A glutamine on a helix of the target, a MerR family transcriptional regulator from Actinomycetes, lies where all three heavy-chain loops of the starting antibody Fv meet. The structures and binding changes described here are computed predictions, and none has been confirmed by measurement.

Target sequence: MRMKEMVQRTGVHERLLRYYEQQGLLAPTRLPSGYREYSDADVEAVRRIRSLLTAGLSTTVIAQVLPCVADDSDRLVPTCPDLVRRLQGERQRMTQEIEALQASRAMLDTVLNAAPSALASEHLQGV

Starting Fv: VH: QITLKESGPTLVKPTQTLTLTCTVSGFSLTSYQVHWIRQPPGKALEWLGVIFWNGRTLYNAAFMSRLTITKDNSKNQVVLTMNNMDPVDTATYYCARTEKFSPQFHYWGQGTLVTVSS VL: DIQMTQSPSSLSASVGDRVTITCKASQDVFRDLAWYQQKPGKAPKLLIYDASYRATGVPDRFSGSGYGTDFTFTISSLQPEDIATYFCQQYNIFPLTFGQGTKLEIK

Co-folded model of the target and the binder:
Amino acid sequence: MRMKEMVQRTGVHERLLRYYEQQGLLAPTRLPSGYREYSDADVEAVRRIRSLLTAGLSTTVIAQVLPCVADDSDRLVPTCPDLVRRLQGERQRMTQEIEALQASRAMLDTVLNAAPSALASEHLQGV
Amino acid sequence: QITLKESGPTLVKPTQTLTLTCTVSGFSLTSYQVHWIRQPPGKALEWLGVIFWNGRTLYNAAFMSRLTITKDNSKNQVVLTMNNMDPVDTATYYCARTEKFSPQFHYWGQGTLVTVSS
Amino acid sequence: DIQMTQSPSSLSASVGDRVTITCKASQDVFRDLAWYQQKPGKAPKLLIYDASYRATGVPDRFSGSGYGTDFTFTISSLQPEDIATYFCQQYNIFPLTFGQGTKLEIK
């Protein structure tokens, strides 16, 4: 299929499809005319690319992991054991960041809850 | 124990094709990516391209019209071919390895200086 | 392409000094940033990856911090063997790009 149909099938703009190619995430065949020809496998690859981007992986990481990812009913399935270990490490990092953010928010709540009612008082209104 | 070593000509004439071989030891080319990176004298490093553990390649767009990276997993060799060399391509050429899913360069070859001049 | 800009371009310091080098990315690279040491005539050596993690065997005096576009590399107490050029590298997107380097000298 040509670029127009690929955009229709994936819902992804031409500029973004070209970007995925530049990042090594897509490799469409080239016709003798020089035009790109996409396959049904390329449509499925775009779904995987977008899911992995949503999961927070960079394009440089995605370029290395795509051969180890398969689709199962709109679900990504890792097929390589060392990829599973890599993804578990990313999950742990994300968990630590979430816990740090939760601690920061709890501290902010403590500060805000200690704020005197006088901050809505004549002192502030006189400005 | 993990080593990479660049070999090939040190002097190339303008318009000629450069061929460099990176010979690796202590790891399998089926498990790790190998990149080619060059450093012009006194300048920043420039990334040229990569051959992934599964054999896919990706090239820097600035060089991709004249650049080819291939490998032979059984010979532990990664080969850089660069066509139409110019004096501005004078640089030290490195091969370097990343981890399988992590694009930091933990192991580098010693580098080879390639001079392009008449 | 993501441009990596380092500051300063050169630096002179005494043994025992705290040294700080900065790296700015032209767009968000999150924490996908490494720091390298390169001595004259040698290949680069990885010191810091993921902005803040020391590579295996790297002394504790080397550290990194930052997220997004602004990154800092620190040597807490400069040693004579730390004379080198230091540079950053982003690996968020292709092409992989490097800073121009900071040449570090001892007074």

Numbering is sequential along each chain and follows no antibody scheme. Binder residues are marked VH or VL, and unmarked residues belong to the target.

That glutamine, Q64, contacts VH Q33, VH F52, VH W53 and VH F101. Nearby, the CDR-L3 backbone hydrogen-bonds to Q23, T59 and T60, while salt bridges join VH K100 to D82 and VL D50 to R93. Each variant is built on the template, the best design so far, and compared with it.

## Variant 1: CDR-H2 and two VL loops

A variant carrying VH W53P, VH R56Q, VL Y53G and VL I93F is predicted to associate less readily than the template. VH W53 packs against P67 and C68 and hydrogen-bonds to the Q64 backbone, while VH R56 bonds to the backbone of G24 and A63. Their replacements only graze the target, and VH Q33 and VH F52 also lose their hold on Q64. VL F93 gains packing against Y19, apparently too little to compensate.

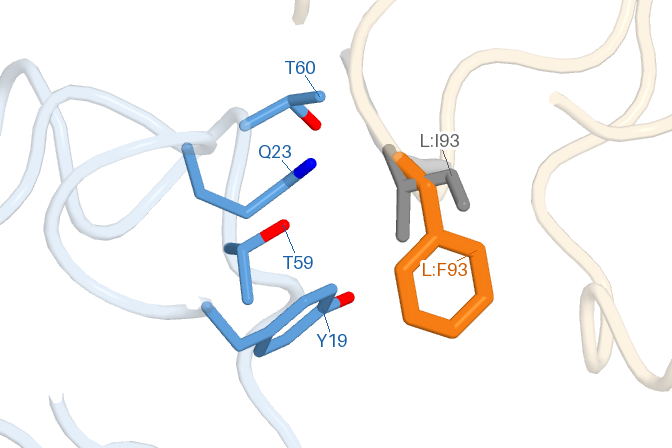
VL I93F beside Y19, Q23, T59 and T60, with the old side chain gray, the new one orange and target residues blue. Each close-up shows one of several predicted models, with close polar atoms joined by dashes; the discussion ignores those that don't recur across predictions.

## Variant 2: Around CDR-L3

For VH S102N with VL R31W, VL Y91H and VL N92P, we'd expect binding to be far weaker than the template's. No reliable complex emerges. In the template, the backbones of VL Y91 and VL N92 hydrogen-bond to T60 and T59, respectively. Proline restricts backbone geometry and could disturb that arrangement, though its effect is not isolated.

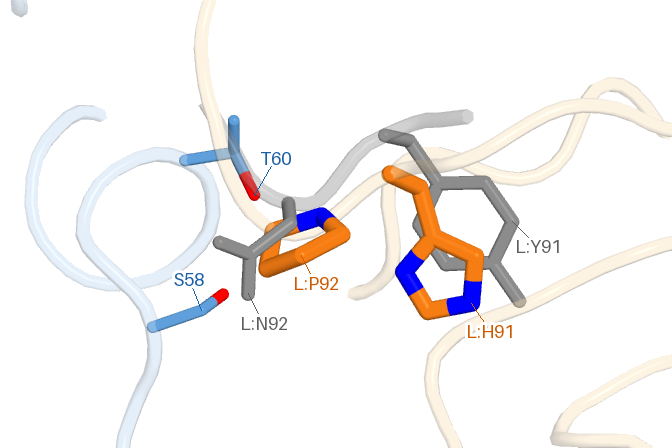
VL N92P and VL Y91H near S58 and T60.

## Variant 3: CDR-H2 packing and a lysine

Relative to the template, combining VH F52M, VH W53I, VH L58Y and VH K100V makes the predicted interaction much weaker. The original CDR-H2 side chains cover Q23, G24 and the surface from A63 to C68, and VH K100 pairs with D82. Reshaping that cover while removing the charge may be too disruptive, but the variant's placement is too uncertain to tell.

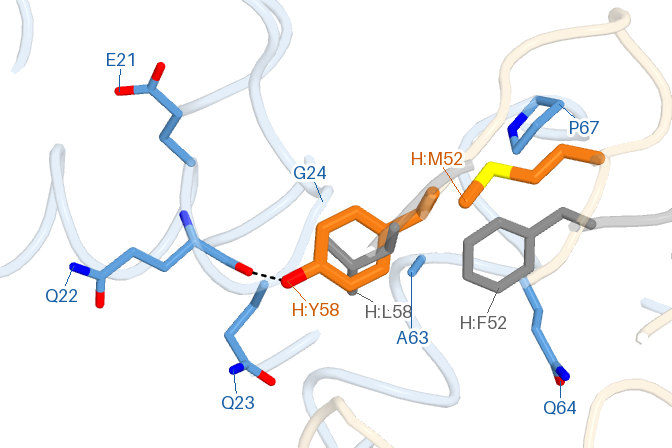
VH L58Y and VH F52M with Q23, G24, A63, Q64 and P67.

## Variant 4: Histidine in CDR-L1

VL R31H has essentially no predicted effect on binding. The arginine forms a salt bridge with E97 but also sits near the positive R93, whereas histidine makes no lasting contact. Losing an attraction and a repulsion together may balance out. The template keeps its arginine.

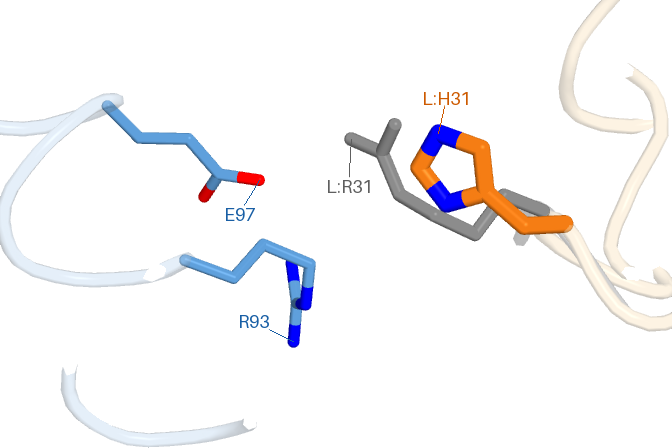
VL R31H near R93 and E97.

## Variant 5: Two aromatic positions

With VH W53S and VL F94P, the Fv is predicted to associate far less readily than the template, and it finds no dependable pose. The substitutions remove the tryptophan that covers P67 and C68 and the CDR-L3 ring that rests on Q23 and T60. Proline, lacking an amide hydrogen, may also break the backbone hydrogen bond from VL F94 to Q23.

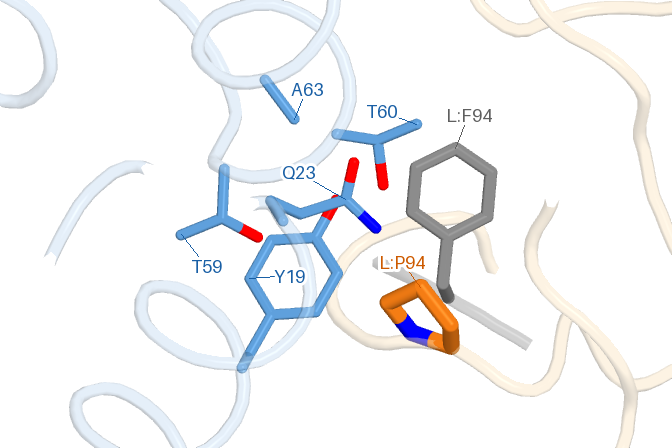
VL F94P with Y19, Q23, T59, T60 and A63.

## Variant 6: Arginine in CDR-H3

For the VH F101R variant, we'd expect weaker binding than the template's. Phenylalanine nestles among Q64, V65, C68, D82, L83 and R86. Arginine keeps the backbone hydrogen bond to R86 but packs only against R85 and R86, and the bond between VH Q33 and Q64 disappears. A partly hydrophobic pocket bordered by arginines is probably a poor home for another positive charge.

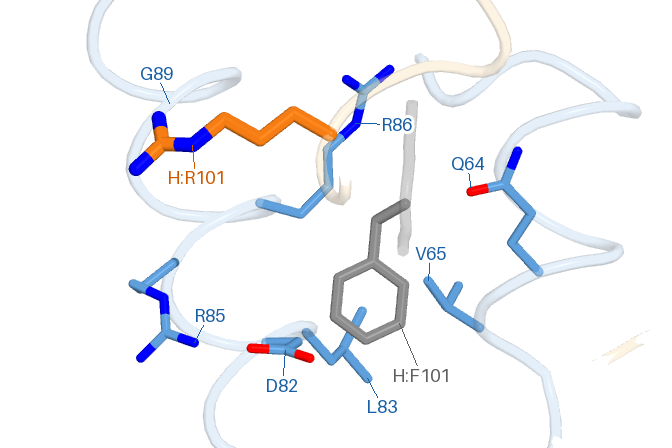
VH F101R among Q64, V65, D82, L83, R85 and R86.

## Variant 7: Threonine in CDR-H1

Relative to the template, VH Q33T makes the modelled interaction stronger. Threonine gives up the glutamine's packing against Q64 but still hydrogen-bonds to it, and VH W53 now packs against Q64. The shorter side chain may preserve the polar contact while letting its neighbor settle closer. This variant becomes the template.

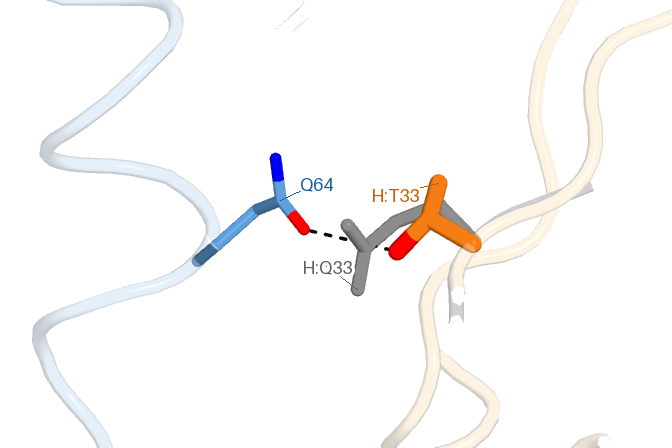
VH Q33T beside Q64.

## Variant 8: Threonine in CDR-H2

VH L58T is predicted to be unfavorable for binding. Leucine lies across Q23 and G24, whereas threonine reaches only G24. Packing is also lost between VH W53 and Q64 and between VH P103 and T60, suggesting that the longer, nonpolar side chain helps seat the wider interface.

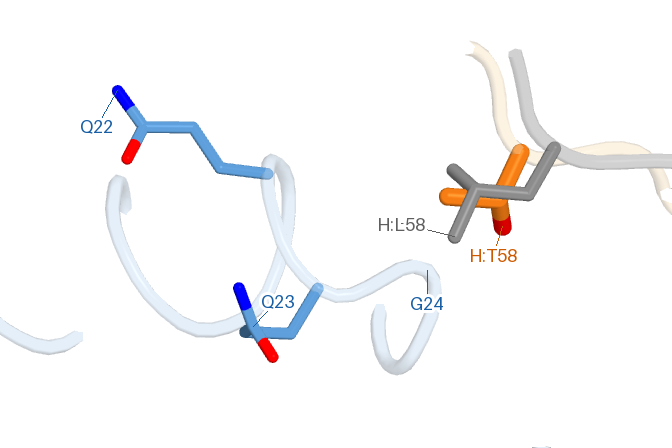
VH L58T beside Q22, Q23 and G24.

## Variant 9: Charges in CDR-H3

The variant with VH K100D and VH S102K is predicted to associate about as readily as the template. Aspartate forfeits the salt bridge to D82 and a backbone hydrogen bond to Q64, bonding through its backbone to R86 instead. The new lysine lies against V61, while VH F101 loses packing with D82 and VL R31 with R93. Gains and losses seem to cancel, and neither substitution is kept.

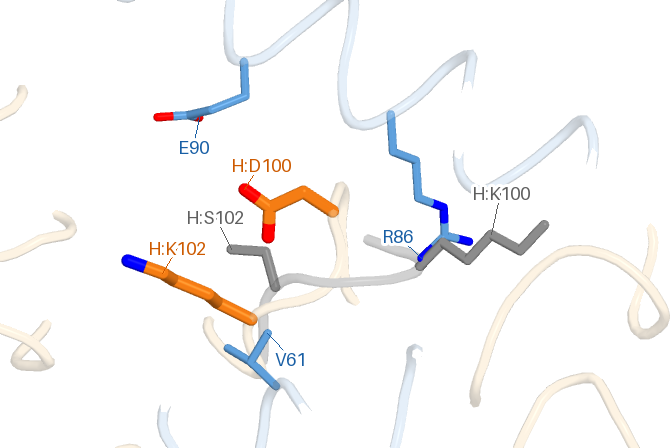
VH K100D and VH S102K near V61, R86 and E90, with the old binder laid onto the new pose.

## Variant 10: CDR-H2 and CDR-L3 together

For VH W53S, VH L58F, VL Y91I and VL F94P together, we'd expect much weaker binding than the template's. There is no trustworthy pose from which to read contacts. The set includes both substitutions from variant 5, so the same loss of aromatic packing may be responsible, and the added changes do not rescue it.

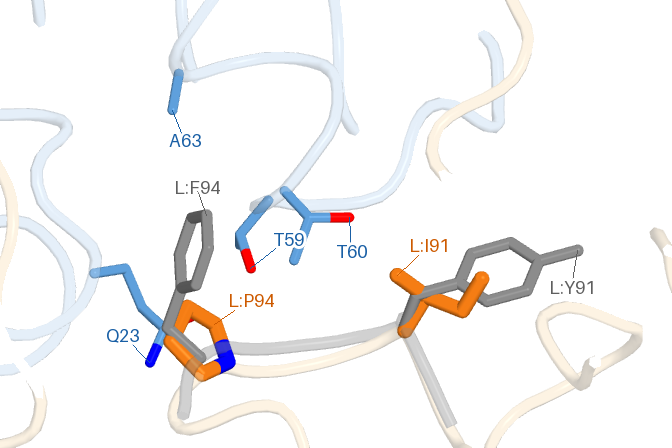
VL F94P and VL Y91I near Q23, T59, T60 and A63, with the variant laid onto the earlier design's pose.

## Variant 11: Leucine and a charge reversal

Relative to the template, VH F101L with VL R31D leaves the predicted interaction about the same. Leucine stays against Q64, V65, D82 and R86 and adds V61, but loses L83 and the backbone bond to R86. VL D31 forms a salt bridge with R93 in place of the arginine's with E97, while VH K100 separates from D82. The pocket appears to accept another hydrophobic residue, although the charge reversal could mask a cost. The template is unchanged.

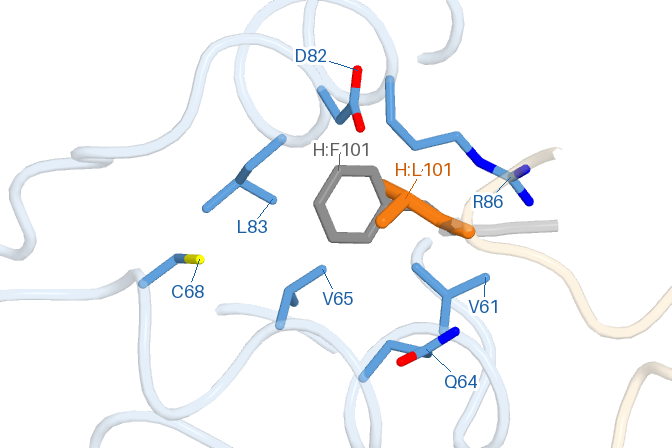
VH F101L among V61, Q64, V65, D82, L83 and R86.

## Variant 12: Facing T60 and Q64

The combination of VH T33I, VH E99L, VH P103Y and VL L96F is predicted to be strongly unfavorable, with no well-defined complex. Isoleucine lacks the hydroxyl that VH T33 can offer Q64. VH P103 rests against T60 and VL L96 just reaches it, so aromatic replacements could crowd that helix. Neither explanation is tested separately.

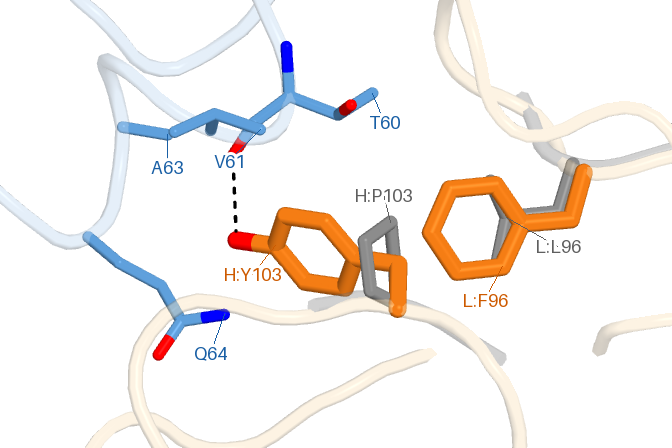
VH P103Y and VL L96F near T60, V61, A63 and Q64.

## Variant 13: Histidines in the third loops

A variant with VH F101H, VL R31W, VL N92H and VL I93L is expected to associate much less readily than the template. Its position on the target is unresolved. Histidine may be too polar for the pocket at V65 and L83. However, this set also shares VL R31W and a change at VL N92 with variant 2, so the cause could lie in VL.

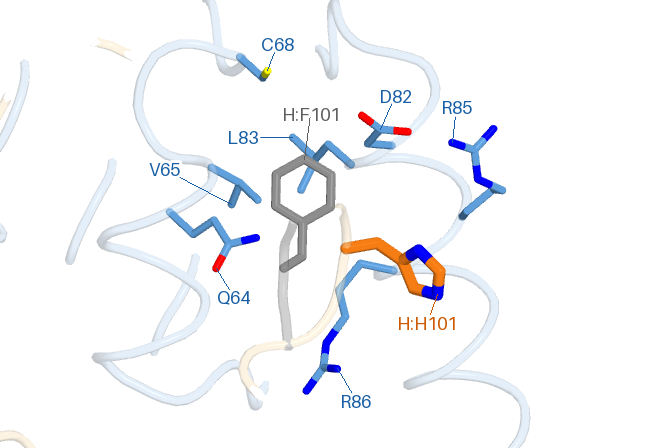
VH F101H among Q64, V65, C68, D82, L83 and R86.

## Variant 14: An amide and an acid in VL

For VL D32N with VL I93E, we'd expect binding to be stronger than the template's. Where the CDR-L3 isoleucine only brushes Y19, glutamate packs against it and forms a hydrogen bond, a natural pairing of carboxylate and tyrosine hydroxyl. VL N32, like the aspartate it replaces, scarcely meets S58. Elsewhere, VH T33 gains packing with Q64 and VL R31 loses its bridge to E97. The Y19 contact is the likeliest explanation, though it is not isolated. Both substitutions enter the template.

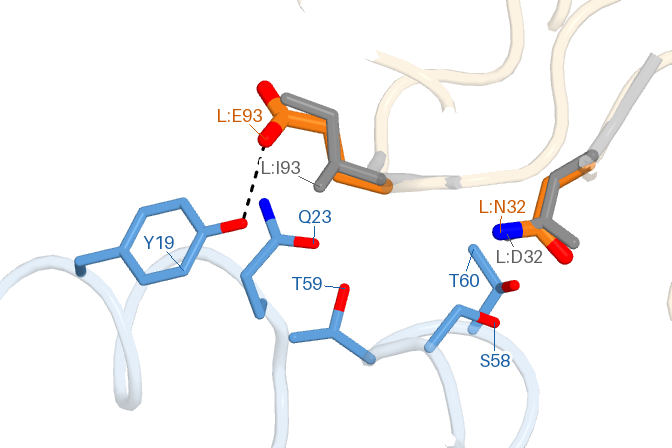
VL I93E and VL D32N with Y19, Q23, S58, T59 and T60.

## Variant 15: CDR-L1 and two VH loops

Relative to the template, the set VH N54D, VH S102F, VL F30R and VL R31H makes the computed interaction stronger. Unlike the serine, which hardly engages, VH F102 packs against R86 and makes a backbone hydrogen bond to Q64. Aromatic rings often sit well against arginine. VL R30 hydrogen-bonds to the G56 backbone from a position that previously had no stable contact. VL H31 keeps the packing against R93 without the like charge, giving up a salt bridge that the template's arginine makes with E90.

VH D54 remains at the fringe of P67. VH R56 gains contacts with A63 and P67, and the VH F101 backbone bonds to Q64, while VH T33 loses packing with Q64 and VH P103 with T60. No single substitution can be credited, and all four are carried forward.

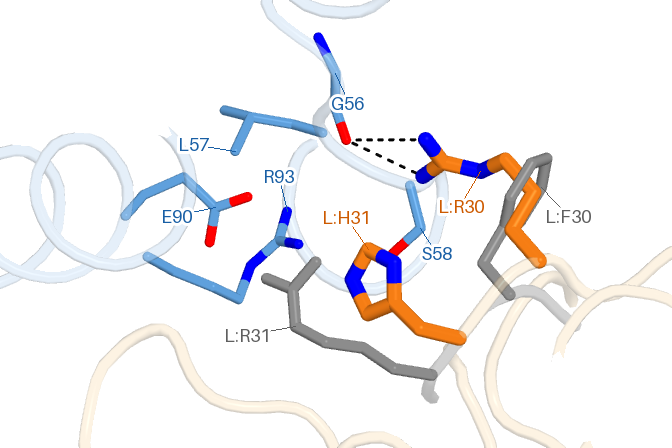
VL R31H and VL F30R near G56, L57, S58, E90 and R93.

## Variant 16: Two reversions, lysine and proline

Together, VH R56K, VL R30F, VL E93I and VL F94P are predicted to be highly unfavorable, and no convincing pose is found. The reversions remove the side chains that hydrogen-bond to G56 and Y19, and lysine may not reproduce the arginine's hold on A63 and P67. Every variant containing VL F94P fares far worse than its template, although that substitution is never tried alone.

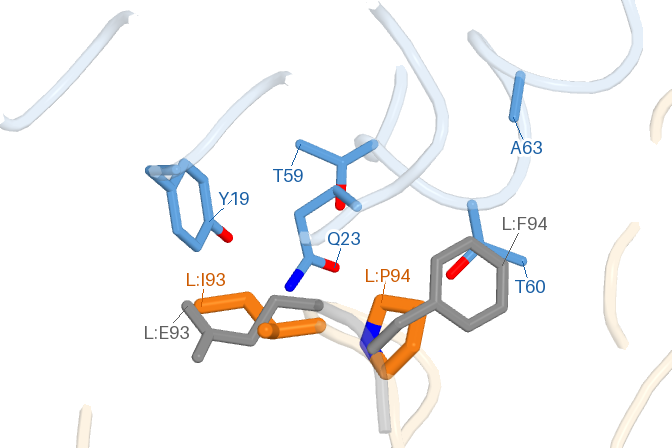
VL F94P and VL E93I beside Y19, Q23, T59, T60 and A63.

## Variant 17: Methionines in CDR-H2

With VH W53M and VH R56M, the Fv is predicted to associate less readily than the template. Hydrogen bonds to the backbone of Q64 and A63 disappear, along with packing against P67 and C68. VH M53 only skims Q64 and VH M56 makes no persistent contact, though VH P103 regains T60. Flexible, nonpolar side chains seem unable to replace the broad surfaces and hydrogen-bond donors of tryptophan and arginine.

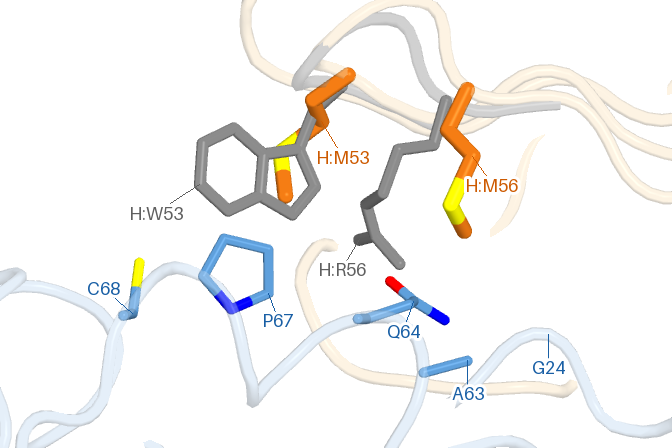
VH R56M and VH W53M with G24, A63, Q64, P67 and C68.

## The resulting design

Variant 15 is the best design, with a confidently modelled interface and predicted binding far stronger than the starting Fv's. It carries VH Q33T, VH N54D, VH S102F, VL F30R, VL R31H, VL D32N and VL I93E.

Final Fv: VH: QITLKESGPTLVKPTQTLTLTCTVSGFSLTSYTVHWIRQPPGKALEWLGVIFWDGRTLYNAAFMSRLTITKDNSKNQVVLTMNNMDPVDTATYYCARTEKFFPQFHYWGQGTLVTVSS VL: DIQMTQSPSSLSASVGDRVTITCKASQDVRHNLAWYQQKPGKAPKLLIYDASYRATGVPDRFSGSGYGTDFTFTISSLQPEDIATYFCQQYNEFPLTFGQGTKLEIK

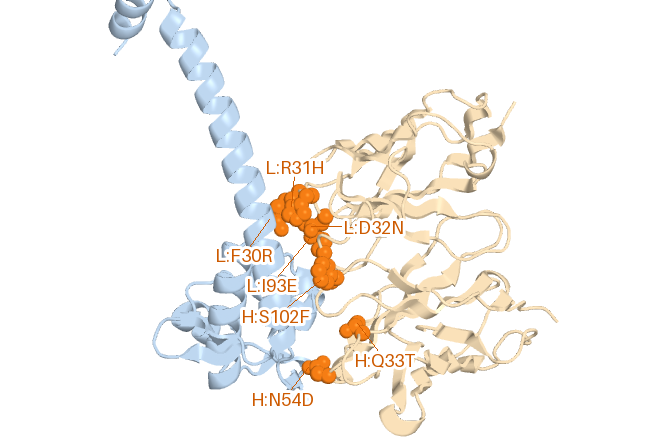
The whole final complex, with the target pale blue, the binder pale orange and side chains that differ from the start as orange spheres.

## What this target wants

The predictions favor a binder that surrounds Q64, using a short hydrogen-bonding side chain at VH 33, aromatic residues at VH 52 and VH 53, and the CDR-H3 backbone. They favor tryptophan at VH 53 and arginine at VH 56 to engage the target backbone, and leucine at VH 58 to span Q23 and G24. VH 101 suits a hydrophobic side chain in the pocket by V65 and L83.

On VL, the favored designs preserve the CDR-L3 backbone bonds to Q23, T59 and T60, with phenylalanine at VL 94. Glutamate at VL 93 facing Y19, arginine at VL 30 reaching G56 and phenylalanine at VH 102 against R86 all belong to improved combinations, though none is tested alone. VL 31 is more forgiving, and the salt bridge from VH 100 to D82 appears replaceable.

The predictions argue against arginine at VH 101, threonine at VL-facing or target-facing packing sites only as shown for VH 58, and removing both donors at VH 53 and VH 56. With less certainty, because the evidence comes from combined substitutions, they also discourage new prolines in CDR-L3 and added bulk against T60.